Substitutions in a minibinder against a folate pathway kinase

The target was 2-amino-4-hydroxy-6-hydroxymethyldihydropteridine pyrophosphokinase from Flavobacteriales.

Target sequence: MLYNHVVLLLGTNVGDKKKNIENAHVALYSVGLLIENHTIVLENQPVEFTSENLFFNQIIEAKTSLSPIELLKKIKKIEQDMGRKYAKPLDGEIYTDRLIDIDILYYNRINYVSKDLVIPHPRAFTRKFVLDLLSML

Starting binder, the first template: DKFHIDNLSDDELKKEFQEALEEFKEITGGKGKELVKEFEEYYKLFKHNSPKLWFLLQILKSFIQ

A model of the two together, with the target as the first chain:
Amino acid sequence: MLYNHVVLLLGTNVGDKKKNIENAHVALYSVGLLIENHTIVLENQPVEFTSENLFFNQIIEAKTSLSPIELLKKIKKIEQDMGRKYAKPLDGEIYTDRLIDIDILYYNRINYVSKDLVIPHPRAFTRKFVLDLLSML
Amino acid sequence: DKFHIDNLSDDELKKEFQEALEEFKEITGGKGKELVKEFEEYYKLFKHNSPKLWFLLQILKSFIQ
């Protein structure tokens, strides 16, 4: 059975950003992704001036036997678990969500649009840095 | 839900990209020169890697729609 070609965008702007990227790699491997290549980690200024935290972004190239929907479910769980592991609830404090964003940029040559999933990812259409990172693979 | 799979050959992808770029030039009436230059530069980088060229084509098509 052939594996599917997937390209993911990792992003983080809080906590130990380098460690967050490393932990995301481990988590993705544990759910069955075969990571074949990755870019350097790019330090990005926020697109909006309302945030002062630098984003760290990386593109990874991987193979998976998961369908697009199955992959999305695994990614959502990873994002939730990573946020929960670093969040410590305090009285009256809103629990922080995730420390990592994992976007499916594209999956094979599939155009897919649904309520829950859009591939290729819409964020890619407005971001020059995505094409710059992809050019480094 | 909308689902579509592309099975274009490498040559067909290159042809479709050039056609889409010409359509973008017509739609913008020449006002998108900087973006056209960017697409041409990425094309040079991606033209030998069909998955990347396919992805670039999807981005270009999003500006035409």

Every structure and effect described here came from computational prediction rather than measurement.

Candidate 1. The model suggested that Asp6 to Glu with Ile59 to Leu left affinity lower than before. In a binder loop, Glu6 kept the backbone hydrogen bond to target Arg109 but no longer lay against that residue. In the third helix, Ile59 had touched target Phe125 and Leu131, whereas Leu59 reached only Leu131. Binder residues Lys52, Phe55 and Ser62 also lost packing, suggesting that these conservative changes together loosened the fit.

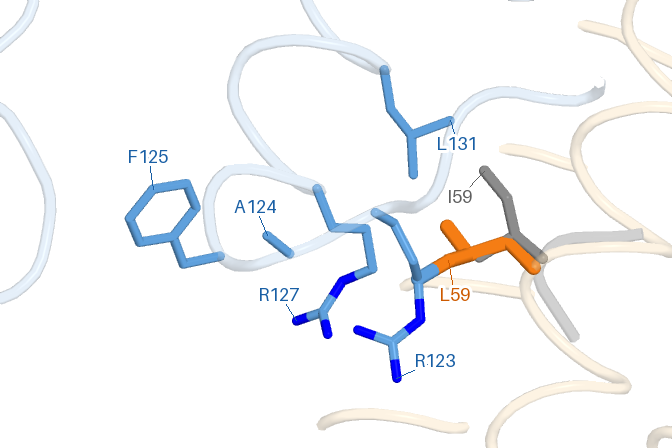
Ile59 to Leu near target Phe125 and Leu131, with the old side chain gray, the new one orange and target residues blue. In every panel, a dashed line is a polar contact in that particular model; the text counts only contacts that most of the models share.

Candidate 2. The affinity of the variant with Phe3 to Leu and Phe55 to Ala probably sank below the template's. Phe3, on the binder's short strand, had rested on target Ile110 and Tyr112. Phe55, in the third helix, had filled a largely hydrophobic patch formed by target Leu105, Tyr106, Pro120, Ala124, Leu131 and Leu134. The variant could not be placed reliably on the target. A methyl group cannot fill the space of a phenyl ring, although the loss of either ring could have been responsible.

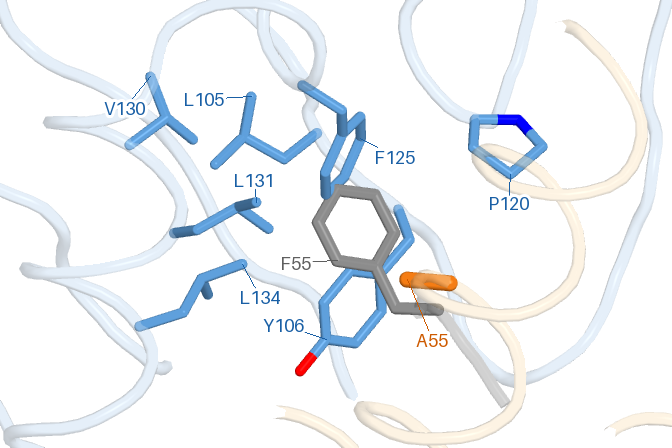
Phe55 to Ala among target Leu105, Tyr106, Pro120, Leu131 and Leu134.

Candidate 3. With Asp10 to Glu and Phe46 to Ile, the binder was predicted to bind far less avidly. Asp10, in the first helix, had only grazed target Arg109, while Phe46, in the second, had lain against target Leu134 and Ser135. No dependable arrangement of the new complex emerged. The shorter, branched isoleucine may have been a poor replacement for a flat ring, but its effect was not separated from that of Glu10.

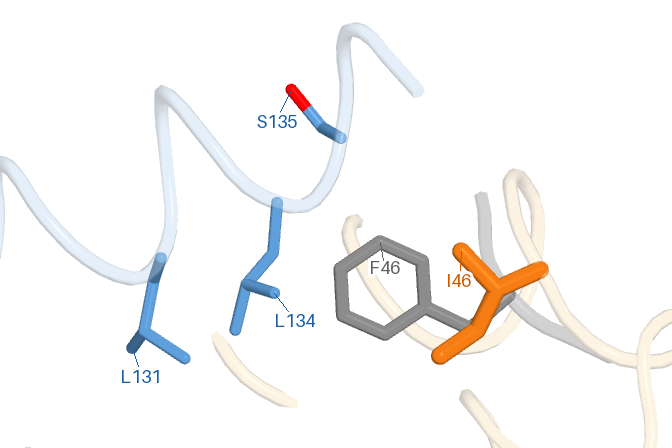
Phe46 to Ile beside target Leu131, Leu134 and Ser135.

Candidate 4. The computed effect of Leu56 to Ile and Gln58 to Phe on binding, judged against the template, was a reduction. In the binder's third helix, Leu56 had contacted target Leu131, and Gln58 had rested on target Pro120 while hydrogen bonding to Asn111. The variant's position on the target was uncertain. Isoleucine branches closer to the backbone than leucine, and phenylalanine put a bulky ring where a flexible polar chain had been, so either could have spoiled the fit.

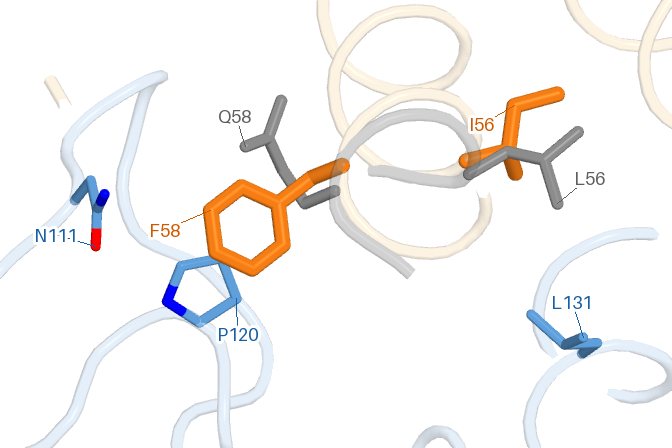
Gln58 to Phe and Leu56 to Ile near target Asn111, Pro120 and Leu131.

Candidate 5. The model suggested that Asp6 to Lys, Asp10 to Glu, Tyr42 to Trp and Lys52 to Arg together lowered affinity. Binder Tyr42 had packed against target Leu131 and hydrogen bonded to Asp132, while binder Lys52 had bonded to the backbone of target Leu134 and Leu137. The new contacts could not be established. Both replacements were larger and moved the hydrogen bond donors, and Lys6 brought a positive charge to a position beside target Arg109. Any of these might have contributed.

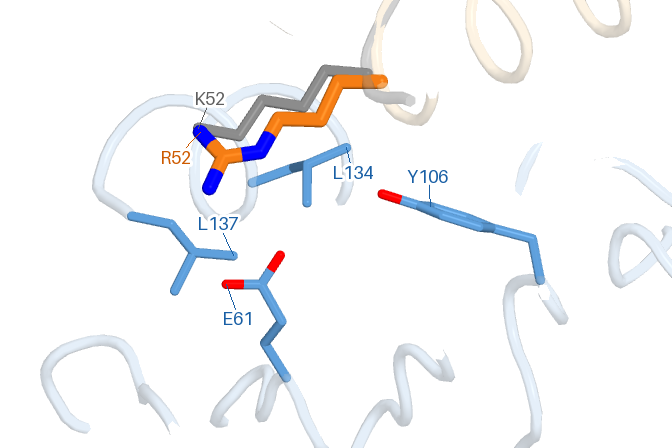
Lys52 to Arg near target Tyr106, Leu134 and Leu137.

Candidate 6. With Leu8 to Gln, Leu45 to Thr, Ser50 to Glu and Trp54 to Asp, affinity probably fell far below the template's. Binder Leu8 had made a backbone hydrogen bond to target Arg109, and Leu45 and Ser50 had been marginal contacts. Trp54, in the third helix, had spread across target Arg109, Ile110, Asn111 and Pro120. No binding mode was predicted with confidence. Exchanging that broad indole for a small charged group was the likeliest cause, though it was not tested alone.

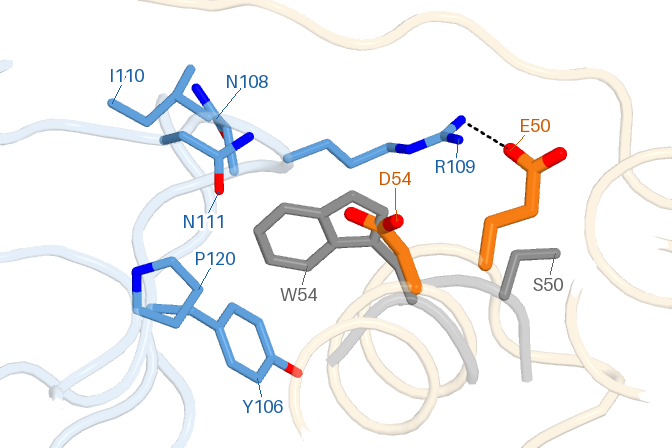
Trp54 to Asp and Ser50 to Glu near target Arg109, Ile110, Asn111 and Pro120.

Candidate 7. With Asp1 to Ala, Glu38 to Val, Ile59 to Val and Ser62 to Asp, the binder was expected to hold the target less avidly. Asp1 had touched target Ser114, Glu38 had lain against target Lys128, and Ile59 and Ser62 had both met target Phe125. The variant found no reliable placement. Removing an acid near a lysine and adding one near an aromatic ring were both possible costs, but the old contacts singled out no cause.

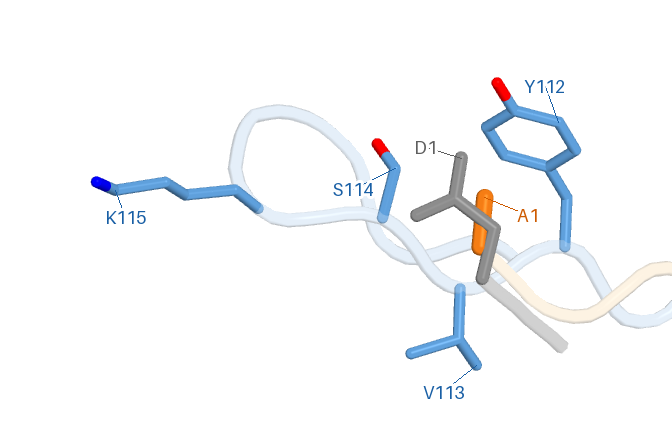
Asp1 to Ala near target Tyr112, Val113 and Ser114.

Candidate 8. The predicted effect of Trp54 to Tyr and Gln58 to Leu on binding was a large reduction. These binder positions, a helical turn apart, had both contacted target Asn111 and Pro120, and the model could not say where the variant sat. Tyrosine remained aromatic but offered less surface than tryptophan, while leucine removed a polar group. As with candidates 4 and 6, the result was consistent with a need for the indole at 54, polarity at 58, or both.

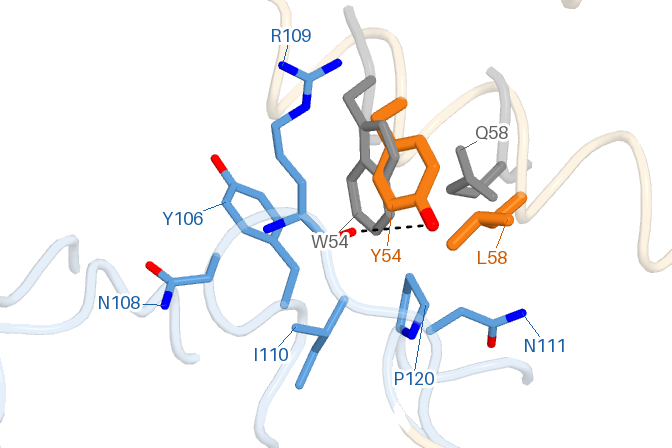
Trp54 to Tyr and Gln58 to Leu near target Arg109, Ile110, Asn111 and Pro120.

Candidate 9. The model suggested that His4 to Ser with Ser50 to Ala left affinity higher than before. Ser4 kept the binder strand's hydrogen bond to target Asn111, a link between backbones that did not require the histidine ring. Ala50, like the serine, only brushed target Arg109. Binder Gln58 lost its hydrogen bond to Asn111, showing that this bond was dispensable in the model. The contacts did not explain the gain. Both substitutions entered the template.

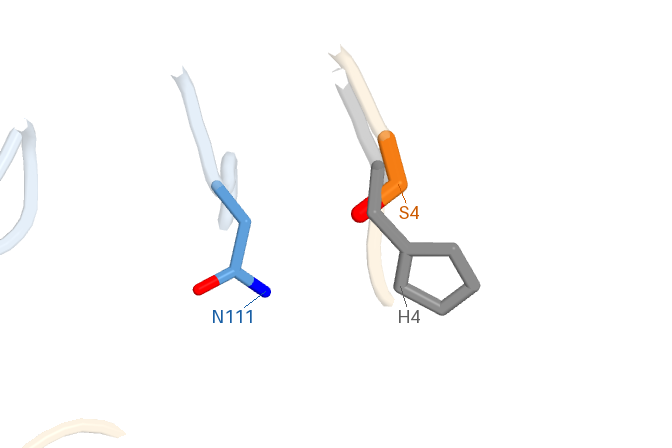
His4 to Ser beside target Asn111.

Candidate 10. The affinity of the variant with Glu26 to Arg, Pro51 to Asn, Gln58 to Glu and Ile59 to Gly probably rose above the template's. Binder position 26 had no lasting target contact in either form. Asn51 kept the proline's contact with target His5 and added Tyr106, while Glu58 stayed on target Pro120. Gly59 gave up the packing against target Phe125 and Leu131, and binder Phe55 lost touch with target Leu105. Meanwhile, binder Trp54 reached Tyr106, and Asp6 packed against target Arg109 and formed a salt bridge with it. The third helix may have settled differently, with these gains outweighing the losses, although no single substitution could be credited. All four were carried forward.

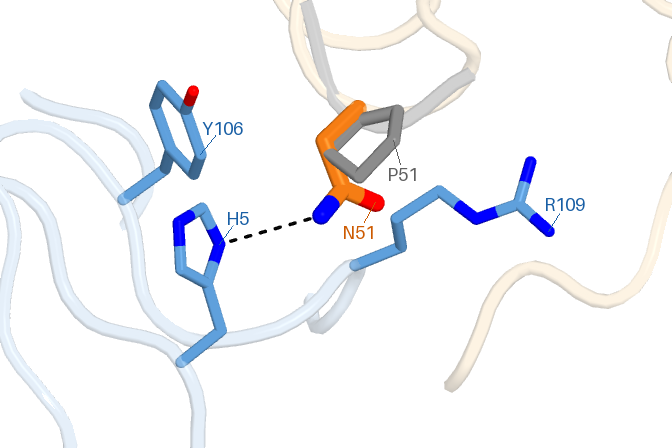
Pro51 to Asn near target His5, Tyr106 and Arg109.

Candidate 11. With Phe3 to Met and Leu60 to Glu, the binder was predicted to bind far less avidly, and its placement became uncertain. Flexible methionine lacked the flat face that Phe3 had presented to target Ile110 and Tyr112. Leu60 had made no persistent contact with the target, but a charge there could have disturbed the packing of the binder's own helices.

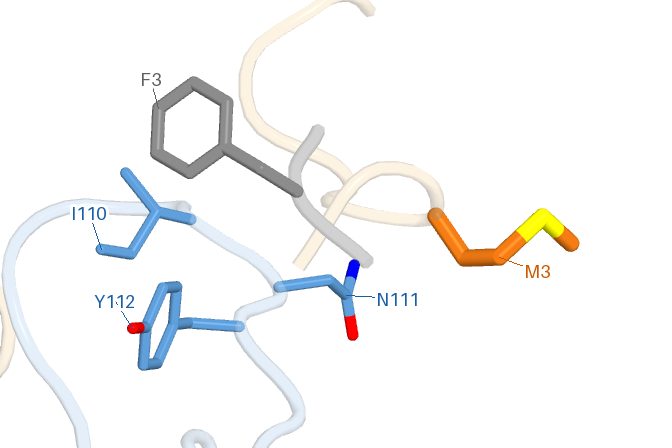
Phe3 to Met, with the variant laid onto the template's pose, near target Ile110, Asn111 and Tyr112.

Candidate 12. The computed effect of Leu13 to Thr and Lys52 to Met on binding was a large reduction. Met52 packed against target Leu134 and Leu137 but had no amino group to bond with their backbone. Around target Arg109, binder Thr13 and Asn51 gained hydrogen bonds and Asp10 gained a salt bridge, while Asp6 lost its own. Binder Trp54 also parted from target Tyr106. The new polar contacts apparently did not compensate, and the missing lysine bonds were a plausible part of the cost.

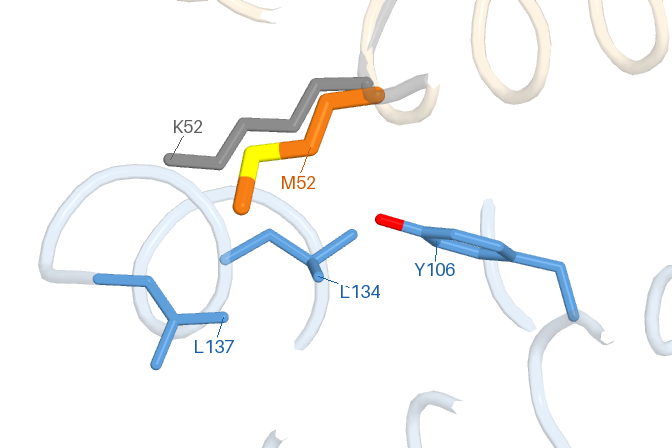
Lys52 to Met near target Tyr106, Leu134 and Leu137.

Candidate 13. The model suggested that Leu35 to Lys with Asn51 to Ser raised affinity. Position 35, in the binder's second helix, had no steady contact with the target before or after. Ser51 stayed against target Tyr106 and gave up His5. A smaller side chain may have fitted this spot more easily, or Lys35 may have acted through the binder's fold or charge, since neither added a contact. This variant became the template.

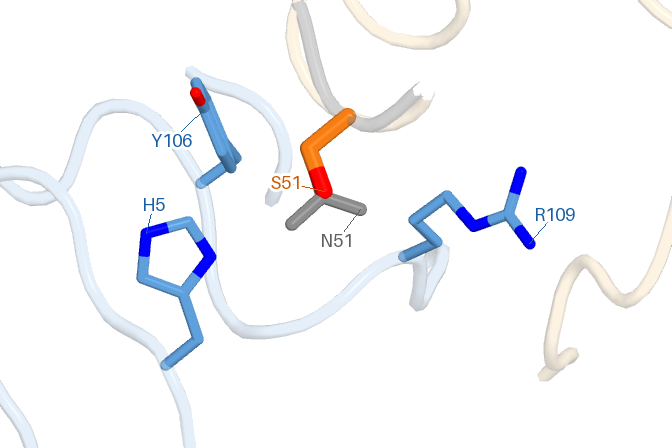
Asn51 to Ser near target His5, Tyr106 and Arg109.

Candidate 14. With Asn7 to Tyr and Ser51 to Asn, affinity probably sank below the template's. In the binder loop, Tyr7 made only the same glancing contact with target Arg109 as the asparagine had. Asn51 touched target Arg109 as well as Tyr106, with no evident benefit. Candidates 13 and 14 thus both pointed to serine over asparagine at 51, although each included a second substitution.

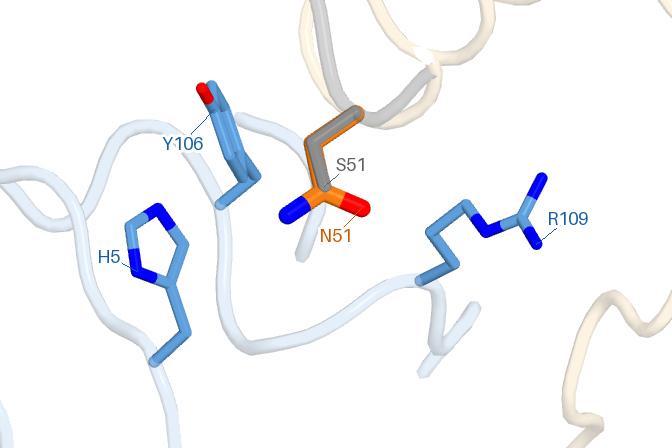
Ser51 to Asn near target His5, Tyr106 and Arg109.

Candidate 15. With Lys2 to Arg, Phe3 to Met, Leu13 to Ala and Ser62 to Asp, the binder was expected to bind much less avidly. Arg2 preserved the backbone hydrogen bond to target Val113, and Met3 still lay on target Ile110 and Tyr112. Ala13 lost a faint contact with target Arg109, against which binder Asp6 also stopped packing. Position 62 skimmed target Pro122 instead of Phe125. These modest shifts did not account for so large a fall, though Met3, Asp62 and a smaller residue at 13 had each appeared in earlier setbacks.

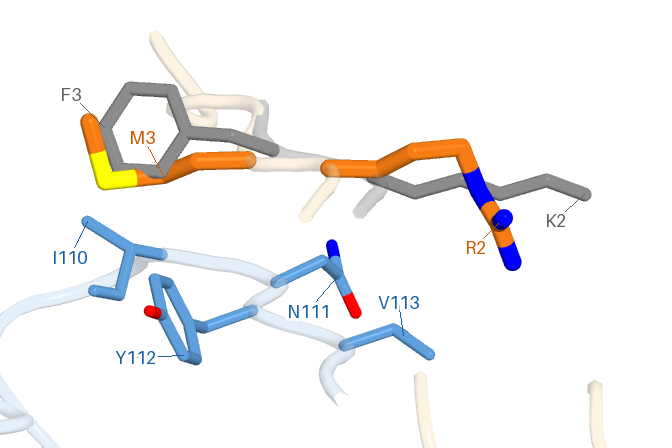
Phe3 to Met and Lys2 to Arg alongside target Ile110, Asn111, Tyr112 and Val113.

Candidate 16. The predicted effect of Asp1 to Gln and Phe63 to Lys on binding was about neutral. Gln1 touched target Ser114 as the aspartate had, so that contact did not seem to need a charge. Near the binder's other end, Lys63 reached target Thr126, where the phenylalanine had made no lasting contact. Neither substitution was retained.

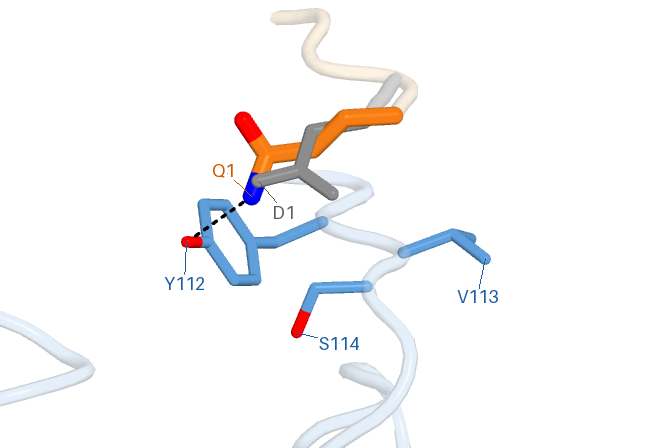
Asp1 to Gln near target Tyr112, Val113 and Ser114.

The best design overall was candidate 13, which carried Ser4, Arg26, Lys35, Ala50, Ser51, Glu58 and Gly59. It was predicted to bind far better than the starting binder, and its interface was modelled with confidence.

Final binder: DKFSIDNLSDDELKKEFQEALEEFKRITGGKGKEKVKEFEEYYKLFKHNASKLWFLLEGLKSFIQ

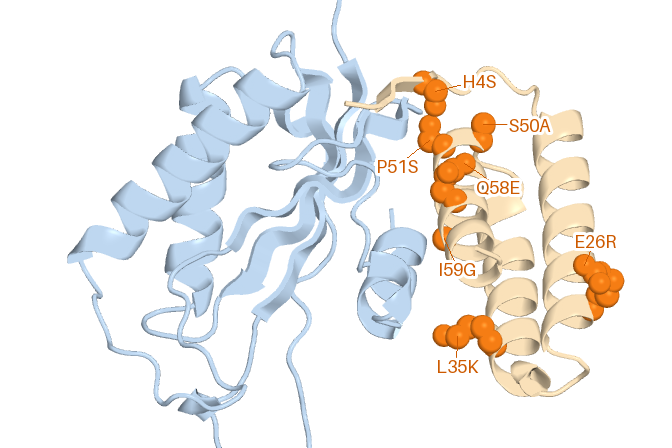
The whole final complex, with the target pale blue, the binder pale orange and the side chains that differ from the start as orange spheres.

The predictions favored a binder that combined backbone pairing with aromatic packing. Binder positions 2, 4, 6 and 8 hydrogen bonded through their backbone to target Val113, Asn111 and Arg109, with Phe3 on Ile110 and Tyr112 and a short acid, Asp6, paired with Arg109. In the binder's third helix, Trp54 covered target Tyr106, Arg109, Ile110 and Pro120, while Phe55 filled the neighboring hydrophobic patch. Binder Tyr42, Phe46 and Leu56 gathered around target Leu131. Tyr42 also hydrogen bonded to target Asp132 and the backbone of Lys128, and binder Lys52 to the backbone of target Leu134 and Leu137.

Around these anchors, the predictions favored small residues at binder positions 4, 50 and 51 and a polar one at 58, and they tolerated glycine at 59. They argued against replacing the rings at 3, 46, 54 and 55, exchanging Asp6 or Lys52, shortening Leu13, or putting a hydrophobic residue at 58 or an acid at 60 or 62. Because every candidate combined substitutions, each of these preferences remained an inference.